Side-chain replacements in a nanobody against a surface-adhesin E family protein

The target was a surface-adhesin E family protein from Pseudomonadota.

Target sequence: MLRHVAIACVSLLCAGAAWSDEWFTVHGYPNQPEDDLVEVNPTAVDMSGQQVVSLRVSRKNVRTSFQGHRYRSYFGTAVIDCTARRGWYLANRYYRQPMWGGPVTAEESFRPGEAPVAFKDMPGDAARKIVQAACSRKARS

Starting nanobody (VHH), numbered sequentially along the chain: QVQLVESGGALVQPGGSLRLSCAASGFTSSILVVRWYRQAPGKEREWVAGMLTASGRTSYEDSVKGRFTISRDDARNTVYLQMNSLKPEDTAVYYCNVESERDYWGQGTQVTVSS

Backbone model:
Amino acid sequence: MLRHVAIACVSLLCAGAAWSDEWFTVHGYPNQPEDDLVEVNPTAVDMSGQQVVSLRVSRKNVRTSFQGHRYRSYFGTAVIDCTARRGWYLANRYYRQPMWGGPVTAEESFRPGEAPVAFKDMPGDAARKIVQAACSRKARS
Amino acid sequence: QVQLVESGGALVQPGGSLRLSCAASGFTSSILVVRWYRQAPGKEREWVAGMLTASGRTSYEDSVKGRFTISRDDARNTVYLQMNSLKPEDTAVYYCNVESERDYWGQGTQVTVSS
């Protein structure tokens, strides 16, 4: 239902009647846009029975993606393996500005199982919290 | 305990070659990503090269493309960086980085390219 109907309802500007999932902060603070921020939307996508989450990440410093693109922020999708307790990137859209400002400047895609969800030079354990959030929702669905 | 030990750093002439090694030991979880970083005096550490171990896909920072090659010997649990056509601006301490259940770093090996 959410996979087929909720997007259409949101796209049709169903003001006040629409239901959309929220972003949960697993690292940082949304009101500190120059610092590291990691948020997850753990809504499952049932394409093949796998848990797929959306991620949005803003980094304090310029970072370099796997394919060499400089960025400050990105939106991503990842599949979560709740048995291995690991996330794997599927696709990322990168921005040169923090907080997803400006245009997308690069995109990368990955096969499941090759690119781990991990956050270098970031204190805390955001990757584990993403897995925890996704796998708690799977148990309910 | 996990250990990463870099070796192979040396003083070389411009245009020369070096191969750096990173011997990995003590891992109980799969190695997922291997990387090389470098840090020149007075500068921030910068990414140089990476490999996704599951697929073997590699990538390189622009200034080293075509000159440097990251590789891995799974049997010896060792990561390499072959550096050709070395330039004075390649002078740095080179660090091995390995992603497994967490992020691991070596202590570094010094590469000096005399001008």

All structures and outcomes described here were predicted by a model, and none was measured in an experiment.

1. The first variant carried R57E in the binder's CDR2 and was predicted to destabilize the complex greatly relative to the starting design, which served as the reference. The arginine had rested against target F66, hydrogen-bonded to the backbone of target S109 and formed a salt bridge with target E114. The variant could not be placed reliably on the target, so its own contacts were unknown. Glutamate cannot donate a hydrogen bond and would set a negative charge near E114, which probably turned an attraction into a repulsion.

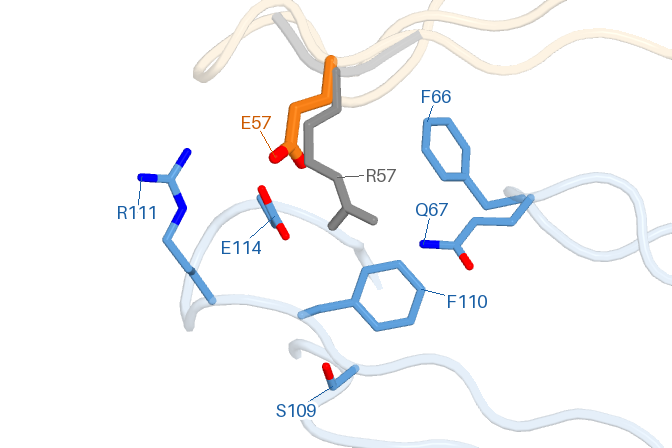
R57E near target F66, S109 and E114, with the variant laid onto the earlier pose (old side chain gray, new one orange, target residues blue). The close-ups each come from a single predicted structure, whose polar contacts are dashed; the text goes by what most predictions agree on, which may be fewer bonds.

2. R57Y in CDR2 was combined with S100P in CDR3, and the pair was predicted to destabilize the complex severely. No dependable binding arrangement emerged. Tyrosine might lie against target F66, but it lacks the charge to pair with target E114. Binder S100 had made a backbone hydrogen bond to target R86, which proline could disturb by restricting the loop and removing its amide hydrogen. Either replacement could have been responsible, and neither was kept.

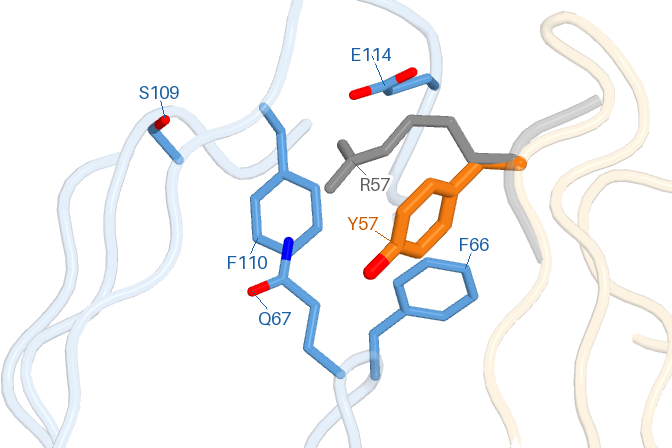
R57Y near target F66, S109 and E114, with the variant laid onto the earlier pose.

3. With L52S, also in CDR2, the complex was predicted to be far less stable than with the reference. The leucine had nestled against target F66, F110 and E114, whereas the serine variant had no well-defined position on the target. Two phenylalanine rings offer a nonpolar surface that suits a branched hydrocarbon side chain. A short, polar serine would probably leave much of that surface uncovered. The leucine was retained.

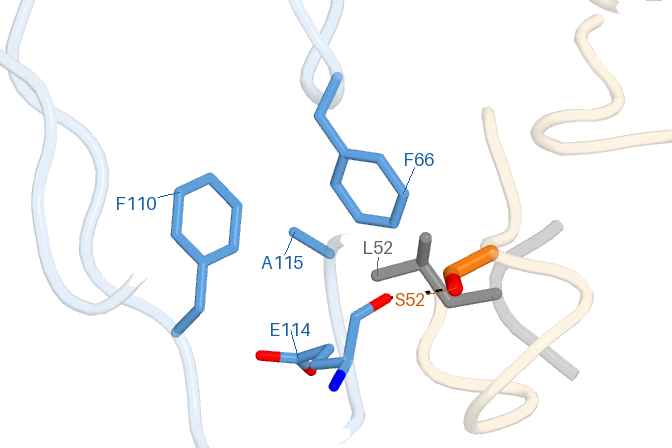
L52S beside target F66, F110, E114 and A115.

4. The neighboring CDR2 replacements A54Q and S55Q were together predicted to cause a large destabilization. Both original residues had touched target E114, and the serine had also hydrogen-bonded to it. Glutamine can donate hydrogen bonds too, but two longer side chains may not have fitted so close to the target loop. That remained an inference, since the model found no convincing placement for the variant and the replacements were not separated. Both were discarded.

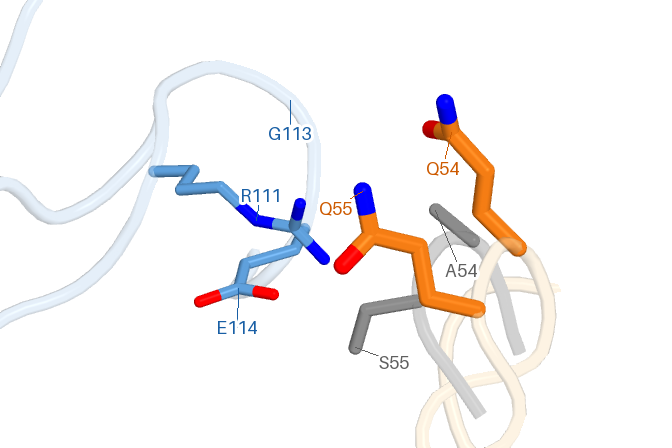
A54Q and S55Q near target R111, G113 and E114, with the variant laid onto the earlier pose.

5. The next variant paired T58F in CDR2 with D103T in CDR3. It was predicted to destabilize the complex heavily, and the reference stood. Binder T58 had only grazed target F66, while binder D103 had formed a salt bridge with target K120. A neutral threonine could not preserve that charge pair, and a bulky phenylalanine might have disturbed CDR2. With the variant's position on the target unresolved, the two effects could not be told apart.

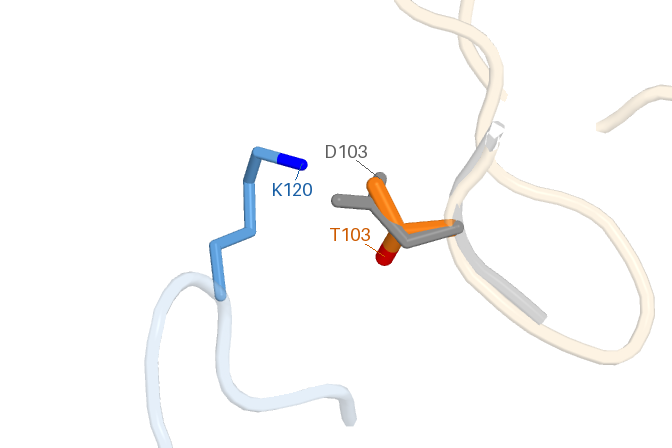
D103T near target K120, with the variant laid onto the earlier pose.

6. E101D and R102G, adjacent in CDR3, were predicted to stabilize the complex. The glutamate had just brushed target R86, the arginine had made no persistent contact, and neither new residue engaged the target steadily. The one contact gained lay elsewhere, between binder L52 and target A115. Glycine may have let CDR3 adopt a more suitable shape, but the contacts did not explain the gain or assign it to either replacement. This variant became the reference.

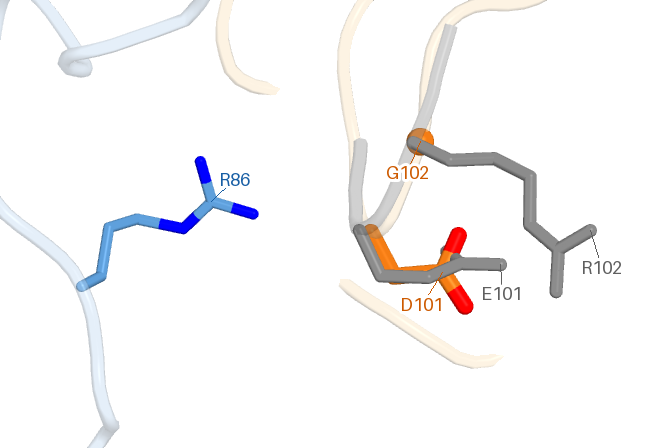
E101D and R102G, shown with target R86.

7. Changing the same CDR3 position again, with D101W, was predicted to stabilize the complex further. Where the aspartate had lacked a lasting partner, the tryptophan lay against target D36, V38, R59, D121, M122 and P123, and its backbone hydrogen-bonded to target R59 and R63. Its broad indole ring probably suited this site by covering the nonpolar valine, methionine and proline together. The nanobody also shifted on the target. Binder T28 gained a backbone hydrogen bond to target K120, binder L32 reached target A118, and binder R35 hydrogen-bonded to the backbone of target T64. R35 also ceased to lie near the like charge of K120, which may have helped. Contacts of binder V33 with target P116 and binder L52 with target A115 were lost. The variant was adopted as the reference.

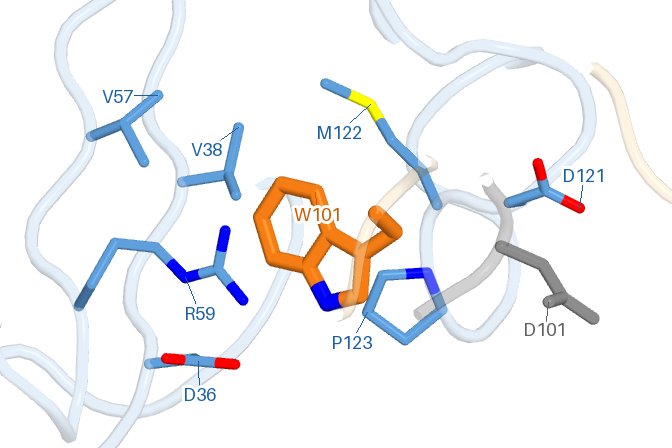
D101W among target D36, V38, R59, D121, M122 and P123, with the old binder laid onto the new pose.

8. S100V and D103Y, both in CDR3, were predicted to leave the stability of the complex essentially unchanged. Valine touched target D121, as the serine had. In the shifted reference, binder D103 had formed its salt bridge with target R63; tyrosine instead leaned against that arginine and hydrogen-bonded to the backbone of target T64. Binder S29 gained contact with target K120, and binder W101 with target A118. However, binder E99 lost its own salt bridge to R63, binder R35 its close contact with T64, and W101 its contact with target D36. Gains and losses apparently balanced, and the reference was kept.

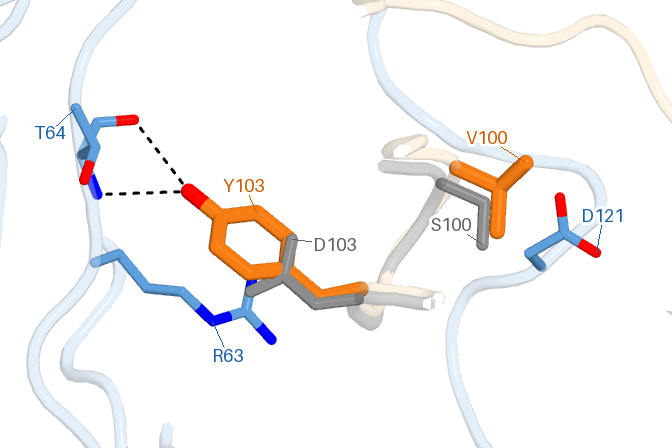
S100V and D103Y beside target R63, T64 and D121.

9. In CDR1, S29Y was predicted to destabilize the complex. Both serine and tyrosine touched target D121, so the larger side chain found no additional partner. Meanwhile, the adjacent binder T28 lost its backbone hydrogen bond to target K120. Accommodating the ring may have nudged CDR1 away from this target loop, and the serine stayed.

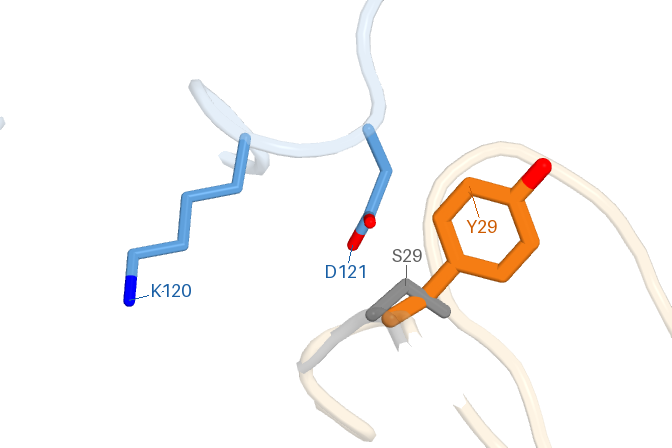
S29Y next to target K120 and D121.

10. For T58I with S59I in CDR2, the prediction was a sharp destabilization. Binder T58 had been marginal to the interface, but binder S59 had hydrogen-bonded to the backbone of target F66 and fitted against F66 and Q67. Isoleucine is bulkier and has no hydroxyl with which to make such a bond. This offered a plausible explanation, although the variant could not be positioned with confidence and T58I may have contributed. Neither replacement was carried forward.

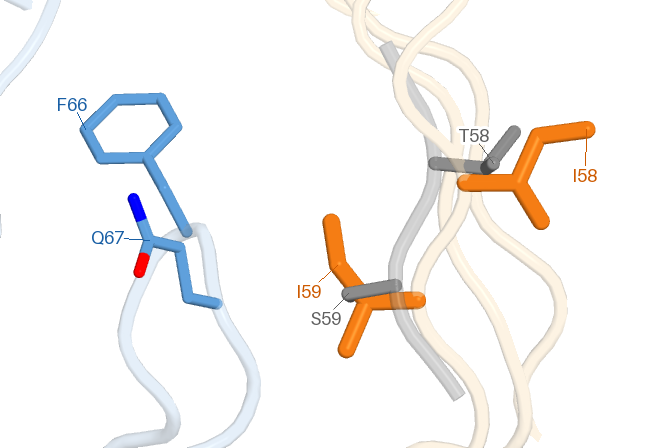
S59I and T58I near target F66 and Q67.

11. S55R, a single replacement in CDR2, was predicted to destabilize the complex greatly. The serine had sat against target E114, and an arginine there might in principle have formed a salt bridge, yet no reliable arrangement of the two proteins was found. Binder R57 already paired with that glutamate, so a second long, positive side chain may have crowded the site or repelled its neighbor. The reference was unchanged.

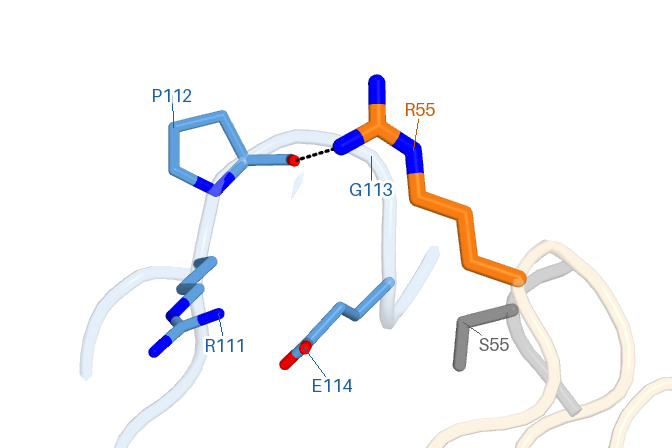
S55R beside target R111, P112, G113 and E114.

12. A large destabilization was predicted for D103P in CDR3. The salt bridge to target R63 disappeared, and the proline touched target K120 instead. In CDR1, binder T28 lost its hydrogen bond to K120 and binder L32 its contact with target A118. Because tyrosine had been tolerated here alongside S100V, loss of charge alone seemed an insufficient explanation. Proline probably also constrained the CDR3 backbone while offering R63 nothing in exchange. The aspartate was retained.

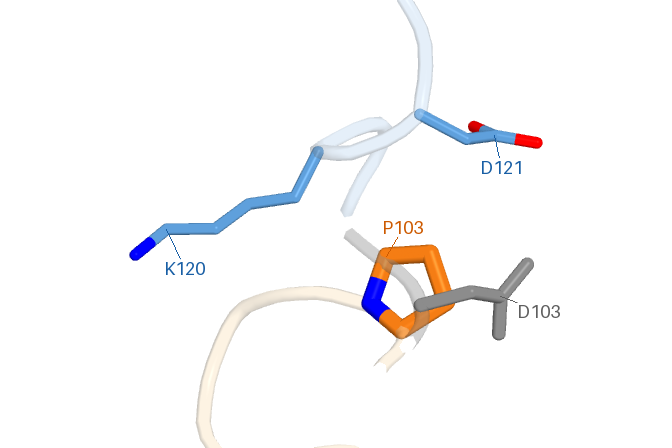
D103P near target K120 and D121, with the old binder laid onto the new pose.

13. R35N in CDR1 and R57I in CDR2 were jointly predicted to make the complex much less stable. Binder R35 had lain against target T64 and hydrogen-bonded to its backbone, while binder R57 had engaged target F66, S109 and E114. Neither shorter, uncharged substitute held a steady contact. The nanobody moved, bringing binder L32 to target W88 and binder V33 to target F66 and P116. It gave up the hydrogen bonds from binder T28 to target K120 and binder Y37 to target T64, along with the contact of L32 with target A118. The new nonpolar contacts apparently did not compensate, though the cost could not be divided between the replacements. Both arginines were kept.

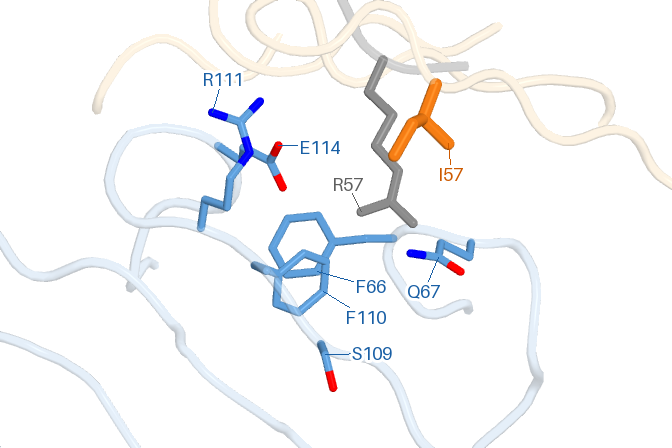
R57I near target F66, S109, F110 and E114.

14. The conservative CDR3 replacement W101Y was predicted to destabilize the complex. Tyrosine abandoned the site around target V38, M122 and P123, lost the backbone hydrogen bonds to target R59 and R63, and touched only target R86. The nanobody shifted as well, undoing the contacts that binder T28, L32 and R35 had gained in variant 7 and returning R35 to the vicinity of target K120. An aromatic ring alone was evidently not enough; the size and shape of the indole probably mattered. The tryptophan remained.

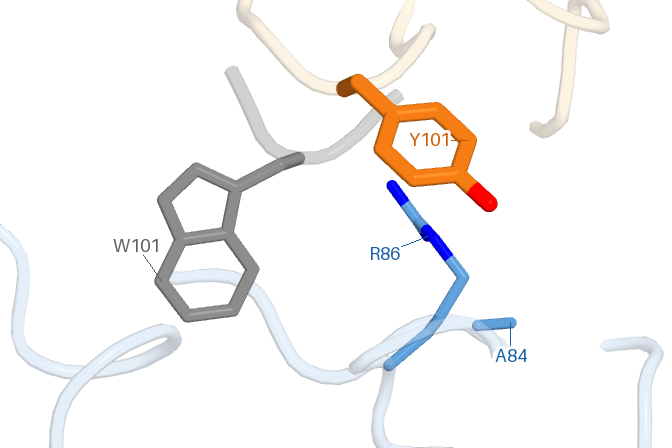
W101Y near target A84 and R86, with the old binder laid onto the new pose.

15. L52P in CDR2 together with W101S in CDR3 was predicted to destabilize the complex severely, and the variant had no trustworthy placement. Proline would be unlikely to cover target F66 and F110 as leucine had, and serine was too small to span the tryptophan's site. Earlier single replacements had shown both positions to be sensitive, but their shares in this loss were unknown. The reference again stood.

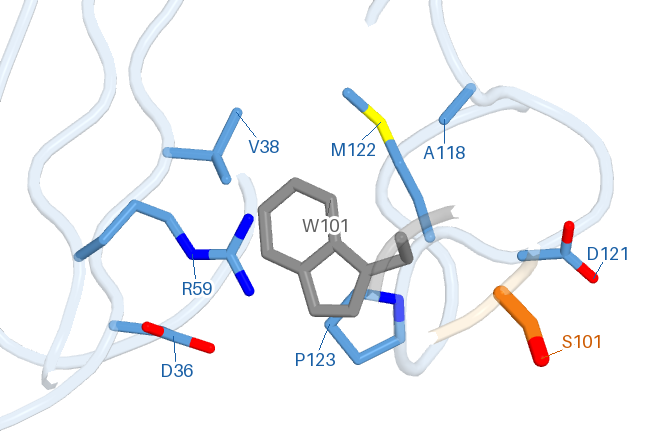
W101S among target D36, V38, R59, D121, M122 and P123, with the variant laid onto the earlier pose.

The best design overall was variant 7, which differed from the start by E101W and R102G. Its interface was modelled with confidence, and its complex was predicted to be far more stable than the starting one.

Final sequence: QVQLVESGGALVQPGGSLRLSCAASGFTSSILVVRWYRQAPGKEREWVAGMLTASGRTSYEDSVKGRFTISRDDARNTVYLQMNSLKPEDTAVYYCNVESWGDYWGQGTQVTVSS

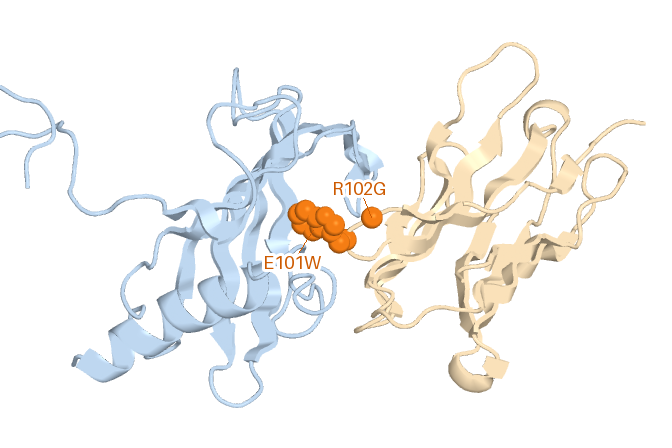
The whole final complex, with the target pale blue, the binder pale orange and the side chains that differ from the start as orange spheres.

Against this target, the predictions favored a binder that held two sites. At the first, CDR2 supplied a nonpolar leucine at position 52 for target F66 and F110, and an arginine at 57 for target E114 and the S109 backbone. Small residues were favored at binder positions 54, 55 and 59, although only 55 was tested alone. At the second site, a tryptophan at binder position 101 covered target V38, M122 and P123. It was accompanied by glycine at 102, serine at 29, arginine at 35 for target T64, and a residue at 103 able to engage target R63, either aspartate or, alongside S100V, tyrosine. The predictions argued against a negative charge at binder position 57, a small polar residue at 52, long or bulky side chains at 55 and 29, proline at 103, and exchanging the tryptophan at 101 even for another aromatic such as tyrosine.